Client: The target is a Trichoderma killer toxin Kp4 domain-containing protein: MRPSTLLALASAVGYAAAGVNCNGSSNCAGLSFSLSNFVQLSQQLDENRIYRPGEHIICAEGAFGNGACAFLQGNSAENGHFVKILLQDLLNYGCKKCGSIPVDATQGGNDDGNGILTVNAVGSTGGCNGIC
The starting nanobody is: QVQLVESGGGLVQAGGSLRLSCAASGRTFSSYYMGWFRQAPGKEREFVAAIVPNGAITYYADSVKGRFTISRDNAKNTVYLQMNSLKPEDTAVYYCAAETVRTLNSPSKPTTYWGQGTQVTVSS

This is the structural model for those sequences.
């Protein structure tokens, strides 16, 4: 069972719409990364590694420790295999940098209540620049 | 290497405004992230604001959002911090910083350059 994404949304989206979107902090446009770069890097993810909500998966370091990261929100843990699929689906939707996608999109779902995969600006990458 | 010189600090009453400037010398100002940090006596240096090389995106500490505005003029090699609605807790030495842009997946740590600082004192 996946708990509500309300606590996880504090950092990324204050008003999450159901479904896939390309929304993010206004900061995304100025960062020197692209979603296609994250998708390319995701090919090297350990497909069996489990990522928990809030754990940074791929980051591009920006200004003074700020940057952009891919991470899960809600209480959905996902393995690297599904993270790779979700990132590709986000890119295929048309997002260029930031965006979010419900984790159940791998099964045809569109309900962010079960968790989301987010690419968004973060205040700290924790020193990660690439796969974390 | 870049050299940074801050100016515009001083004494101001609470609720007032002050504009800091940071003149950069050296090569390729327009290719650096620029930022402002501050350090109050007995405290660690803390992040205030940052701006990306082309000026399109800014970052702010929560404590200054809505009151402070960072900007840059790449033609003048200068970054600014407009400080409005100043509070006594904004009293600090303010430092300008420049940081190299890091390519994705690069193992190298970014290089950060610091100015000497300018004192801002906000009286109640």
């Amino acid at each position: 069972m996946r708990p509500s994404t309300l606590l996880a949304l504090a950092s990324a989206v204050g008003y999450a719409a159901a479904g896939v979107n390309c929304n993010g902090s206004s900061n995304c446009a100025g960062l020197s990364f692209s979603l296609s770069n994250f998708v390319q890097l995701s090919q090297q993810l350990d497909e069996n590694r489990i990522y928990r909500p809030g754990e940074h998966i791929i980051c591009a370091e920006g200004a003074f420790g700020n940057g952009a990261c891919a991470f899960l929100q809600g209480n959905s843990a996902e393995n690297g295999h599904f993270v790779k699929i979700l990132l590709q689906d986000l890119l295929n939707y048309g997002c260029k940098k930031c965006g979010s996608i419900p984790v159940d999109a791998t099964q045809g779902g569109n309900d962010d209540g079960n968790g989301i995969l987010t690419v968004n600006a973060v205040g700290s990458t924790g020193g990660c620049n690439g796969i974390c | 290497q870049v050299q940074l010189v801050e100016s515009g600090g001083g004494l101001v009453q609470a609720g007032g405004s002050l504009r800091l400037s940071c003149a950069a010398s050296g090569r390729t100002f327009s290719s650096y992230y620029m930022g402002w940090f501050r350090q109050a006596p007995g405290k660690e240096r803390e992040f205030v604001a940052a701006i990306v090389p082309n000026g399109a995106i800014t970052y702010y500490a929560d404590s200054v959002k809505g009151r402070f505005t960072i900007s840059r003029d790449n033609a003048k090699n200068t970054v600014y911090l407009q400080m409005n609605s100043l509070k006594p807790e904004d009293t600090a030495v303010y430092y300008c910083a420049a940081e190299t842009v890091r390519t994705l997946n690069s193992p190298s740590k970014p290089t950060t350059y610091w100015g000497q600082g300018t004192q801002v004192t906000v009286s109640s």
Where do they meet?

Consultant: Around target residues A60 to N66, with N27, N37, L41 and N129 nearby, numbering each chain sequentially. Every structure and outcome here is predicted, and no binding has been measured.

Client: The first step swaps Y to D at position 33 and G to K at 35, in CDR1. Y33 packs against target G62, A63 and F64, while G35 grazes F64. Would the grip loosen?

Consultant: Yes, greatly, in the prediction. No reliable pose emerges. Two charges beside nonpolar F64 may be costly, but neither swap is isolated.

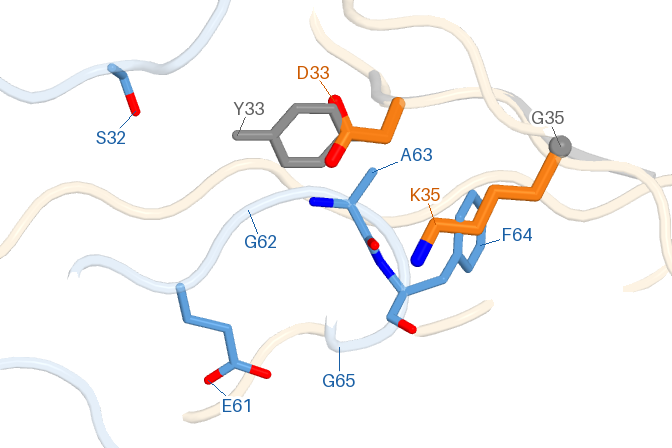
Y to D at 33 and G to K at 35, overlaid on the earlier pose near target G62 to F64, with old side chains gray, new orange and target blue. The close-ups each come from a single predicted structure, whose polar contacts are dashed; the discussion ignores those that don't recur across predictions.

Client: Take Y to L at position 33 alone. True or false: it binds less tightly than the parent sequence.

Consultant: True, as modelled. The pose is uncertain; perhaps leucine cannot reproduce the ring's packing.

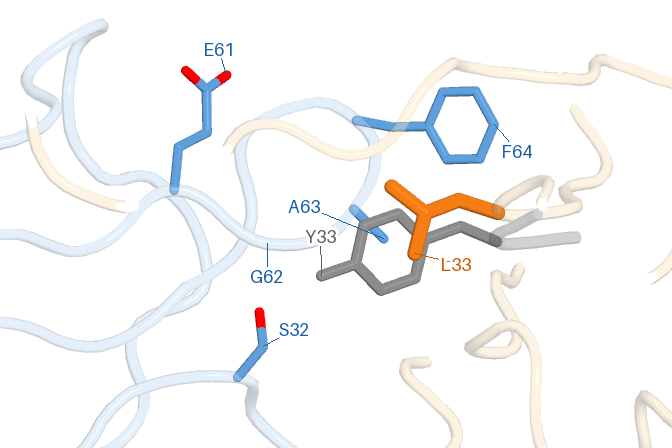
Y to L at 33, near target G62 to F64.

Client: Would Y to N at position 33 outperform the parent sequence?

Consultant: It is predicted to, and becomes the parent sequence. N33 touches target A63 and hydrogen-bonds to the G62 backbone. That bond, impossible for leucine's side chain, probably compensates for the ring. Binder E99 also now lies near like-charged target E61.

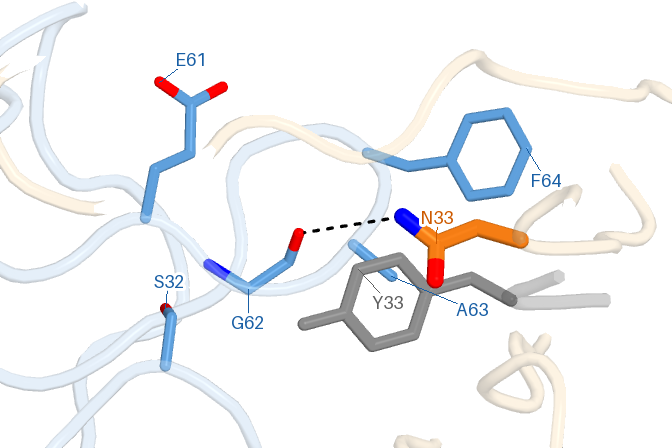
Y to N at 33, near target G62 and A63.

Client: In CDR3, L104 rests on target N37, L41 and A60. Would L to A at position 104 lose grip?

Consultant: Yes, the computed grip loosens. Alanine seems too short to hold this patch, and binder T103 loses its backbone hydrogen bond to target N129.

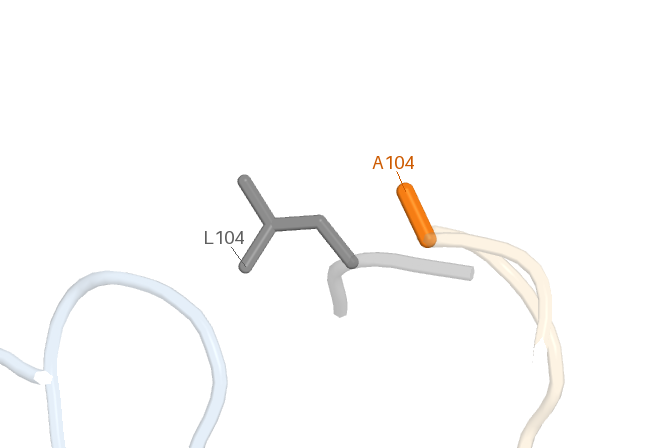
L to A at 104, with the old binder overlaid on the new pose and no target residue close enough to draw.

Client: Now T to K at position 58 and R to F at 102. T58 brushes target N27; R102 salt-bridges to E61 and touches N129. Is binding less tight?

Consultant: Far less, by prediction. F102 touches both partners but forms no salt bridge, a plausible cause, though K58, without steady contact, may contribute.

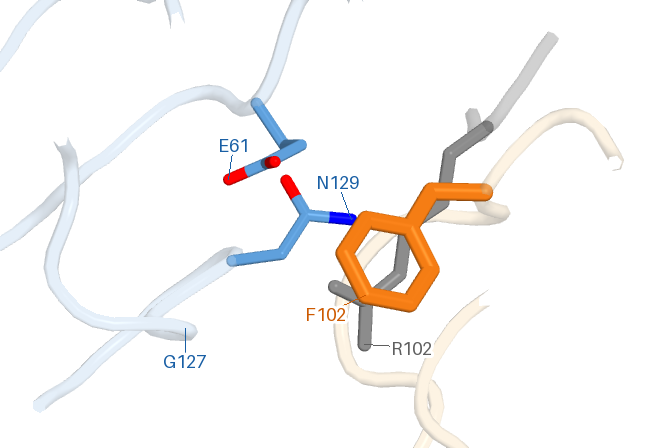
R to F at 102, near target E61 and N129.

Client: Consider R to S at position 102 with N to D at 105. N105 lightly touches target L41 and N129 to I131. True or false: this outperforms the parent sequence.

Consultant: False; it is expected to do far worse, and its pose is unreliable. Removing a positive charge and adding a negative one may both disfavor an approach to target E61.

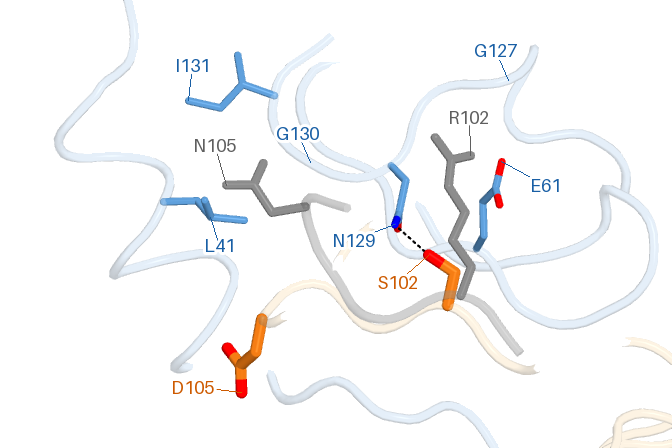
R to S at 102 and N to D at 105, near target E61, L41 and N129.

Client: In CDR2, Y59 lies against target N27, A63 and N66. Would Y to G at position 59 loosen the grip?

Consultant: Yes, as modelled. G59 keeps no steady contact, and binder F47 leaves target N66, suggesting that bulk helps here.

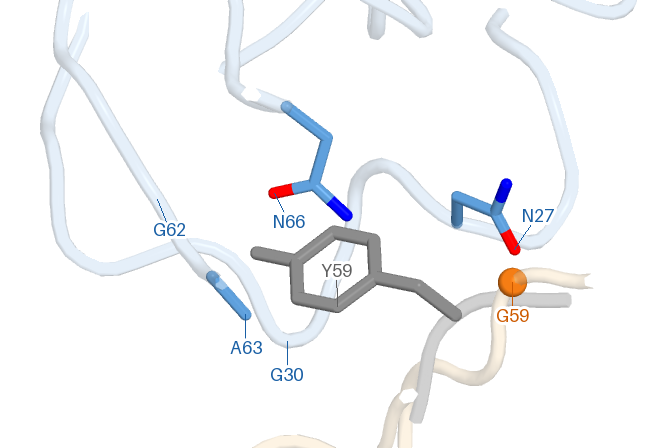
Y to G at 59, near target N27, A63 and N66.

Client: Does N to I at position 105, that lightly touching residue, bind less tightly?

Consultant: It is predicted to. I105 makes no lasting contact, but so small a loss hardly explains the result.

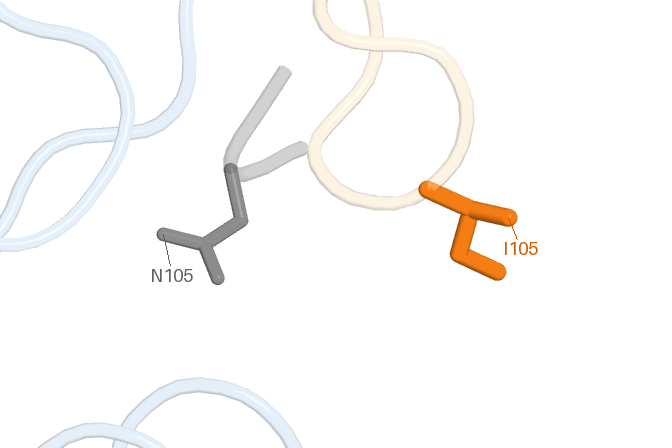
N to I at 105, with the old binder overlaid on the new pose and no target residue within drawing range.

Client: I57 touches target G30 and L31. Would I to G at position 57, with Y to F at 59, outperform the parent sequence?

Consultant: No, they roughly tie in the prediction, so the parent sequence stays. G57 only skims target G30, while F59 keeps tyrosine's partners and adds L31, possibly compensating.

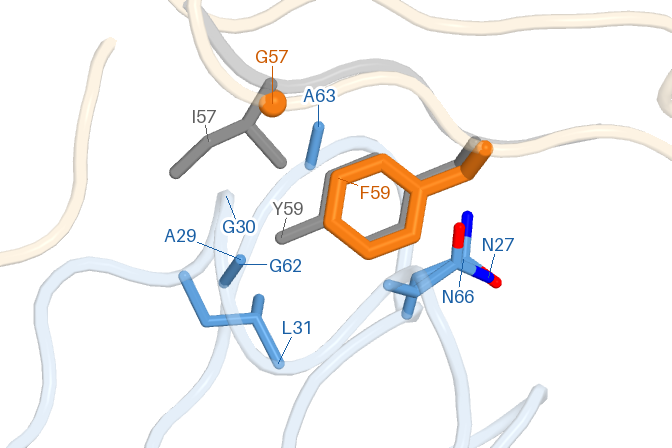
I to G at 57 and Y to F at 59, near target G30, L31 and N66.

Client: Back at the salt-bridging arginine, would R to Y at position 102 alone lose grip?

Consultant: Yes, the computed loss is large. Y102 keeps target N129 but loses E61. This single swap suggests the charge pair matters, fitting both earlier replacements.

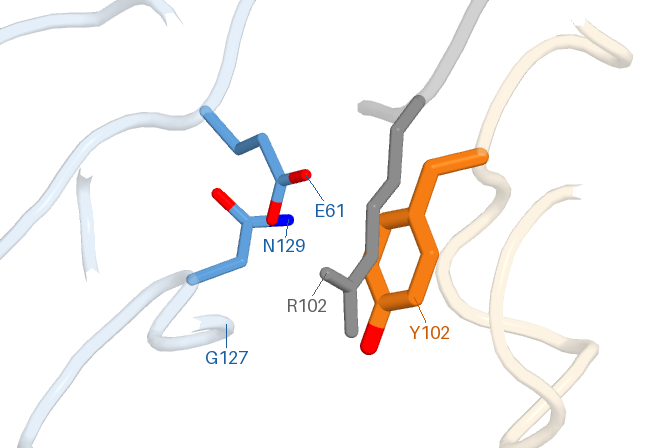
R to Y at 102, near target E61 and N129.

Client: Take N to Y at position 33 and I to L at 57, residues touching target G62 and A63, and G30 and L31, respectively. True or false: binding is less tight.

Consultant: True, by prediction. Y33 regains target F64 but forfeits the G62 hydrogen bond, and L57 holds only G30. That fits the earlier preference for asparagine, though L57 may share responsibility.

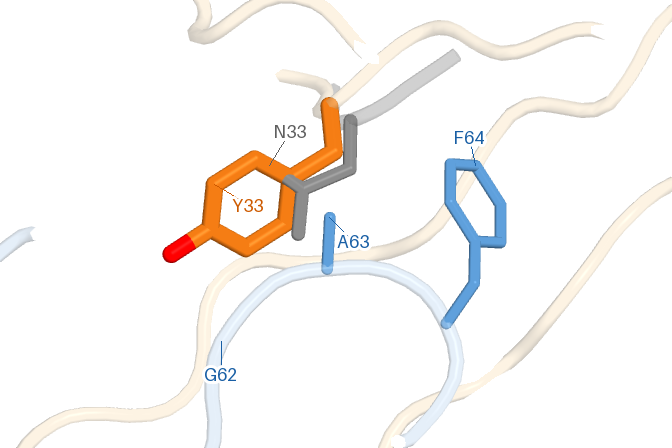
N to Y at 33, near target G62 to F64.

Client: Would Y to N at position 59, against target N27, A63 and N66, outperform the parent sequence?

Consultant: No, it is expected to underperform. N59 merely grazes target N27 and N66. Like glycine, it probably offers too little packing surface.

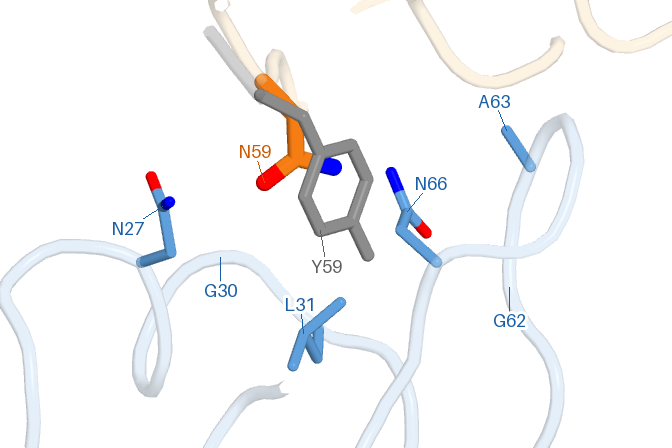
Y to N at 59, near target N27 and N66.

Client: Next come E to Q at position 99 and L to F at 104. E99 packs on target F64 and hydrogen-bonds to its backbone, near E61; L104 meets N37, L41 and A60. Would the grip loosen?

Consultant: No, the predicted grip tightens greatly, and both swaps enter the parent sequence. Q99 keeps the F64 contacts without the like-charge pairing. F104 retains leucine's partners and adds target F38, I58 and C59. Less repulsion and fuller hydrophobic packing are both plausible, and their shares cannot be separated.

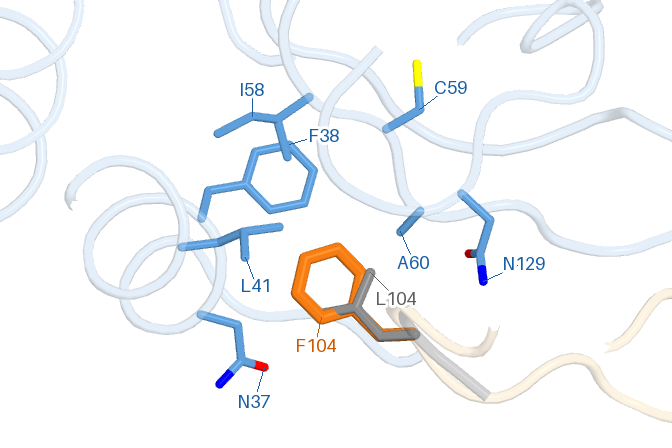
L to F at 104, near target F38, L41, I58 and A60.

Client: I57 now touches target N27 and G30, and Y59 touches A63 and N66. With I to E at position 57 and Y to I at 59, is binding less tight?

Consultant: No, it is modelled as roughly equal, and neither swap is kept. E57 hydrogen-bonds to the target's S32 backbone, I59 meets N27, L31 and N66, and binder K65 bonds to target S26. New contacts apparently balance the old.

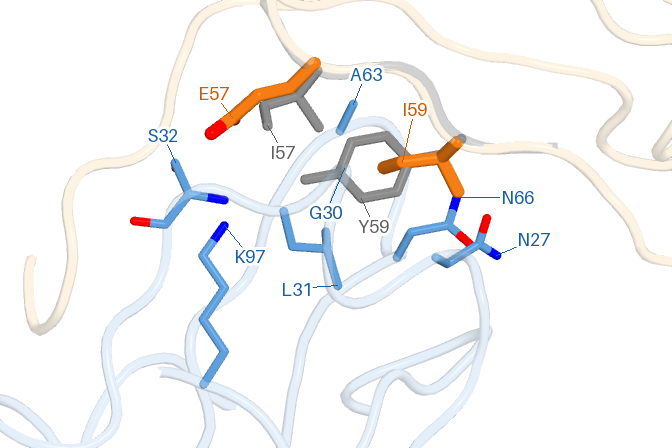
I to E at 57 and Y to I at 59, with the old binder overlaid on the new pose, near target S32, L31 and N66.

Client: With Y59 on target A63 and N66, and F104 in its hydrophobic patch, would Y to L at position 59 plus F to G at 104 outperform the parent sequence?

Consultant: No, it falls far behind in the prediction. L59 meets target N27, L31 and N66, but G104 has no steady contact and binder T103 loses its N129 bond. Given the alanine result, the emptied patch is the likelier cause.

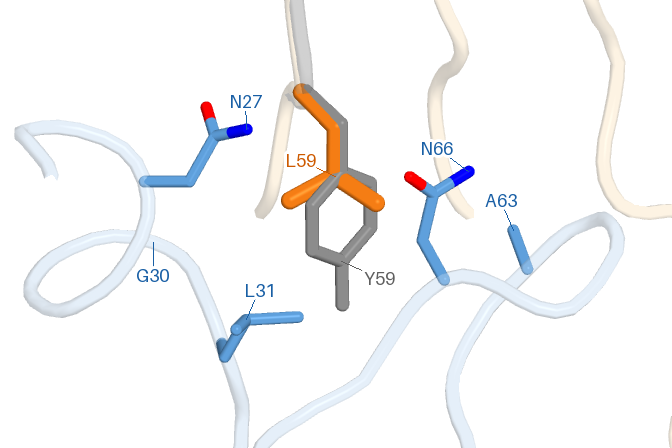
Y to L at 59, with the old binder overlaid on the new pose, near target N27, L31 and N66.

Client: Which design comes out best?

Consultant: The one carrying N33, Q99 and F104, predicted to bind far better than the start, with a confident interface: QVQLVESGGGLVQAGGSLRLSCAASGRTFSSYNMGWFRQAPGKEREFVAAIVPNGAITYYADSVKGRFTISRDNAKNTVYLQMNSLKPEDTAVYYCAAQTVRTFNSPSKPTTYWGQGTQVTVSS

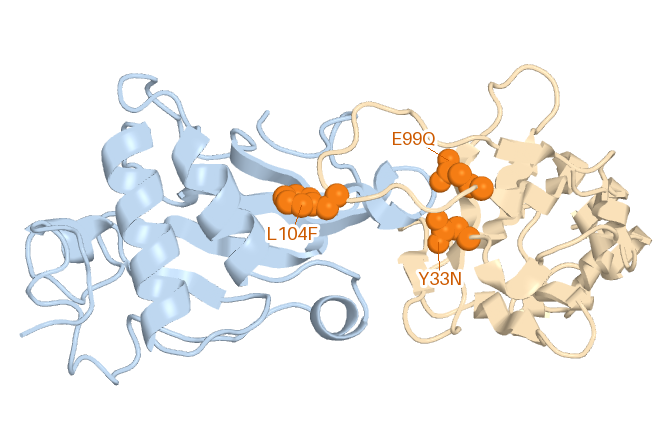
The final complex, target pale blue and binder pale orange, with changed side chains as orange spheres.

Client: What does this target want from a binder?

Consultant: The predictions favor a large hydrophobic side chain at 104 for the patch around target L41, and arginine at 102 for target E61. They favor asparagine at 33, although its G62 hydrogen bond is absent from the final model, and asparagine over isoleucine at 105. Neutral Q99 suits the site near target E61, though it appears only alongside F104.

Binder F37, F47, A50, A97 and Q99 surround target F64, while the T103 and S106 backbones bond to target N129. Position 59 seems to want a sizeable, largely nonpolar side chain, and 57 looks tolerant in paired swaps. The predictions argue against shrinking 104, losing the charge at 102, putting glycine or asparagine at 59, and placing leucine at 33 or charges at both 33 and 35.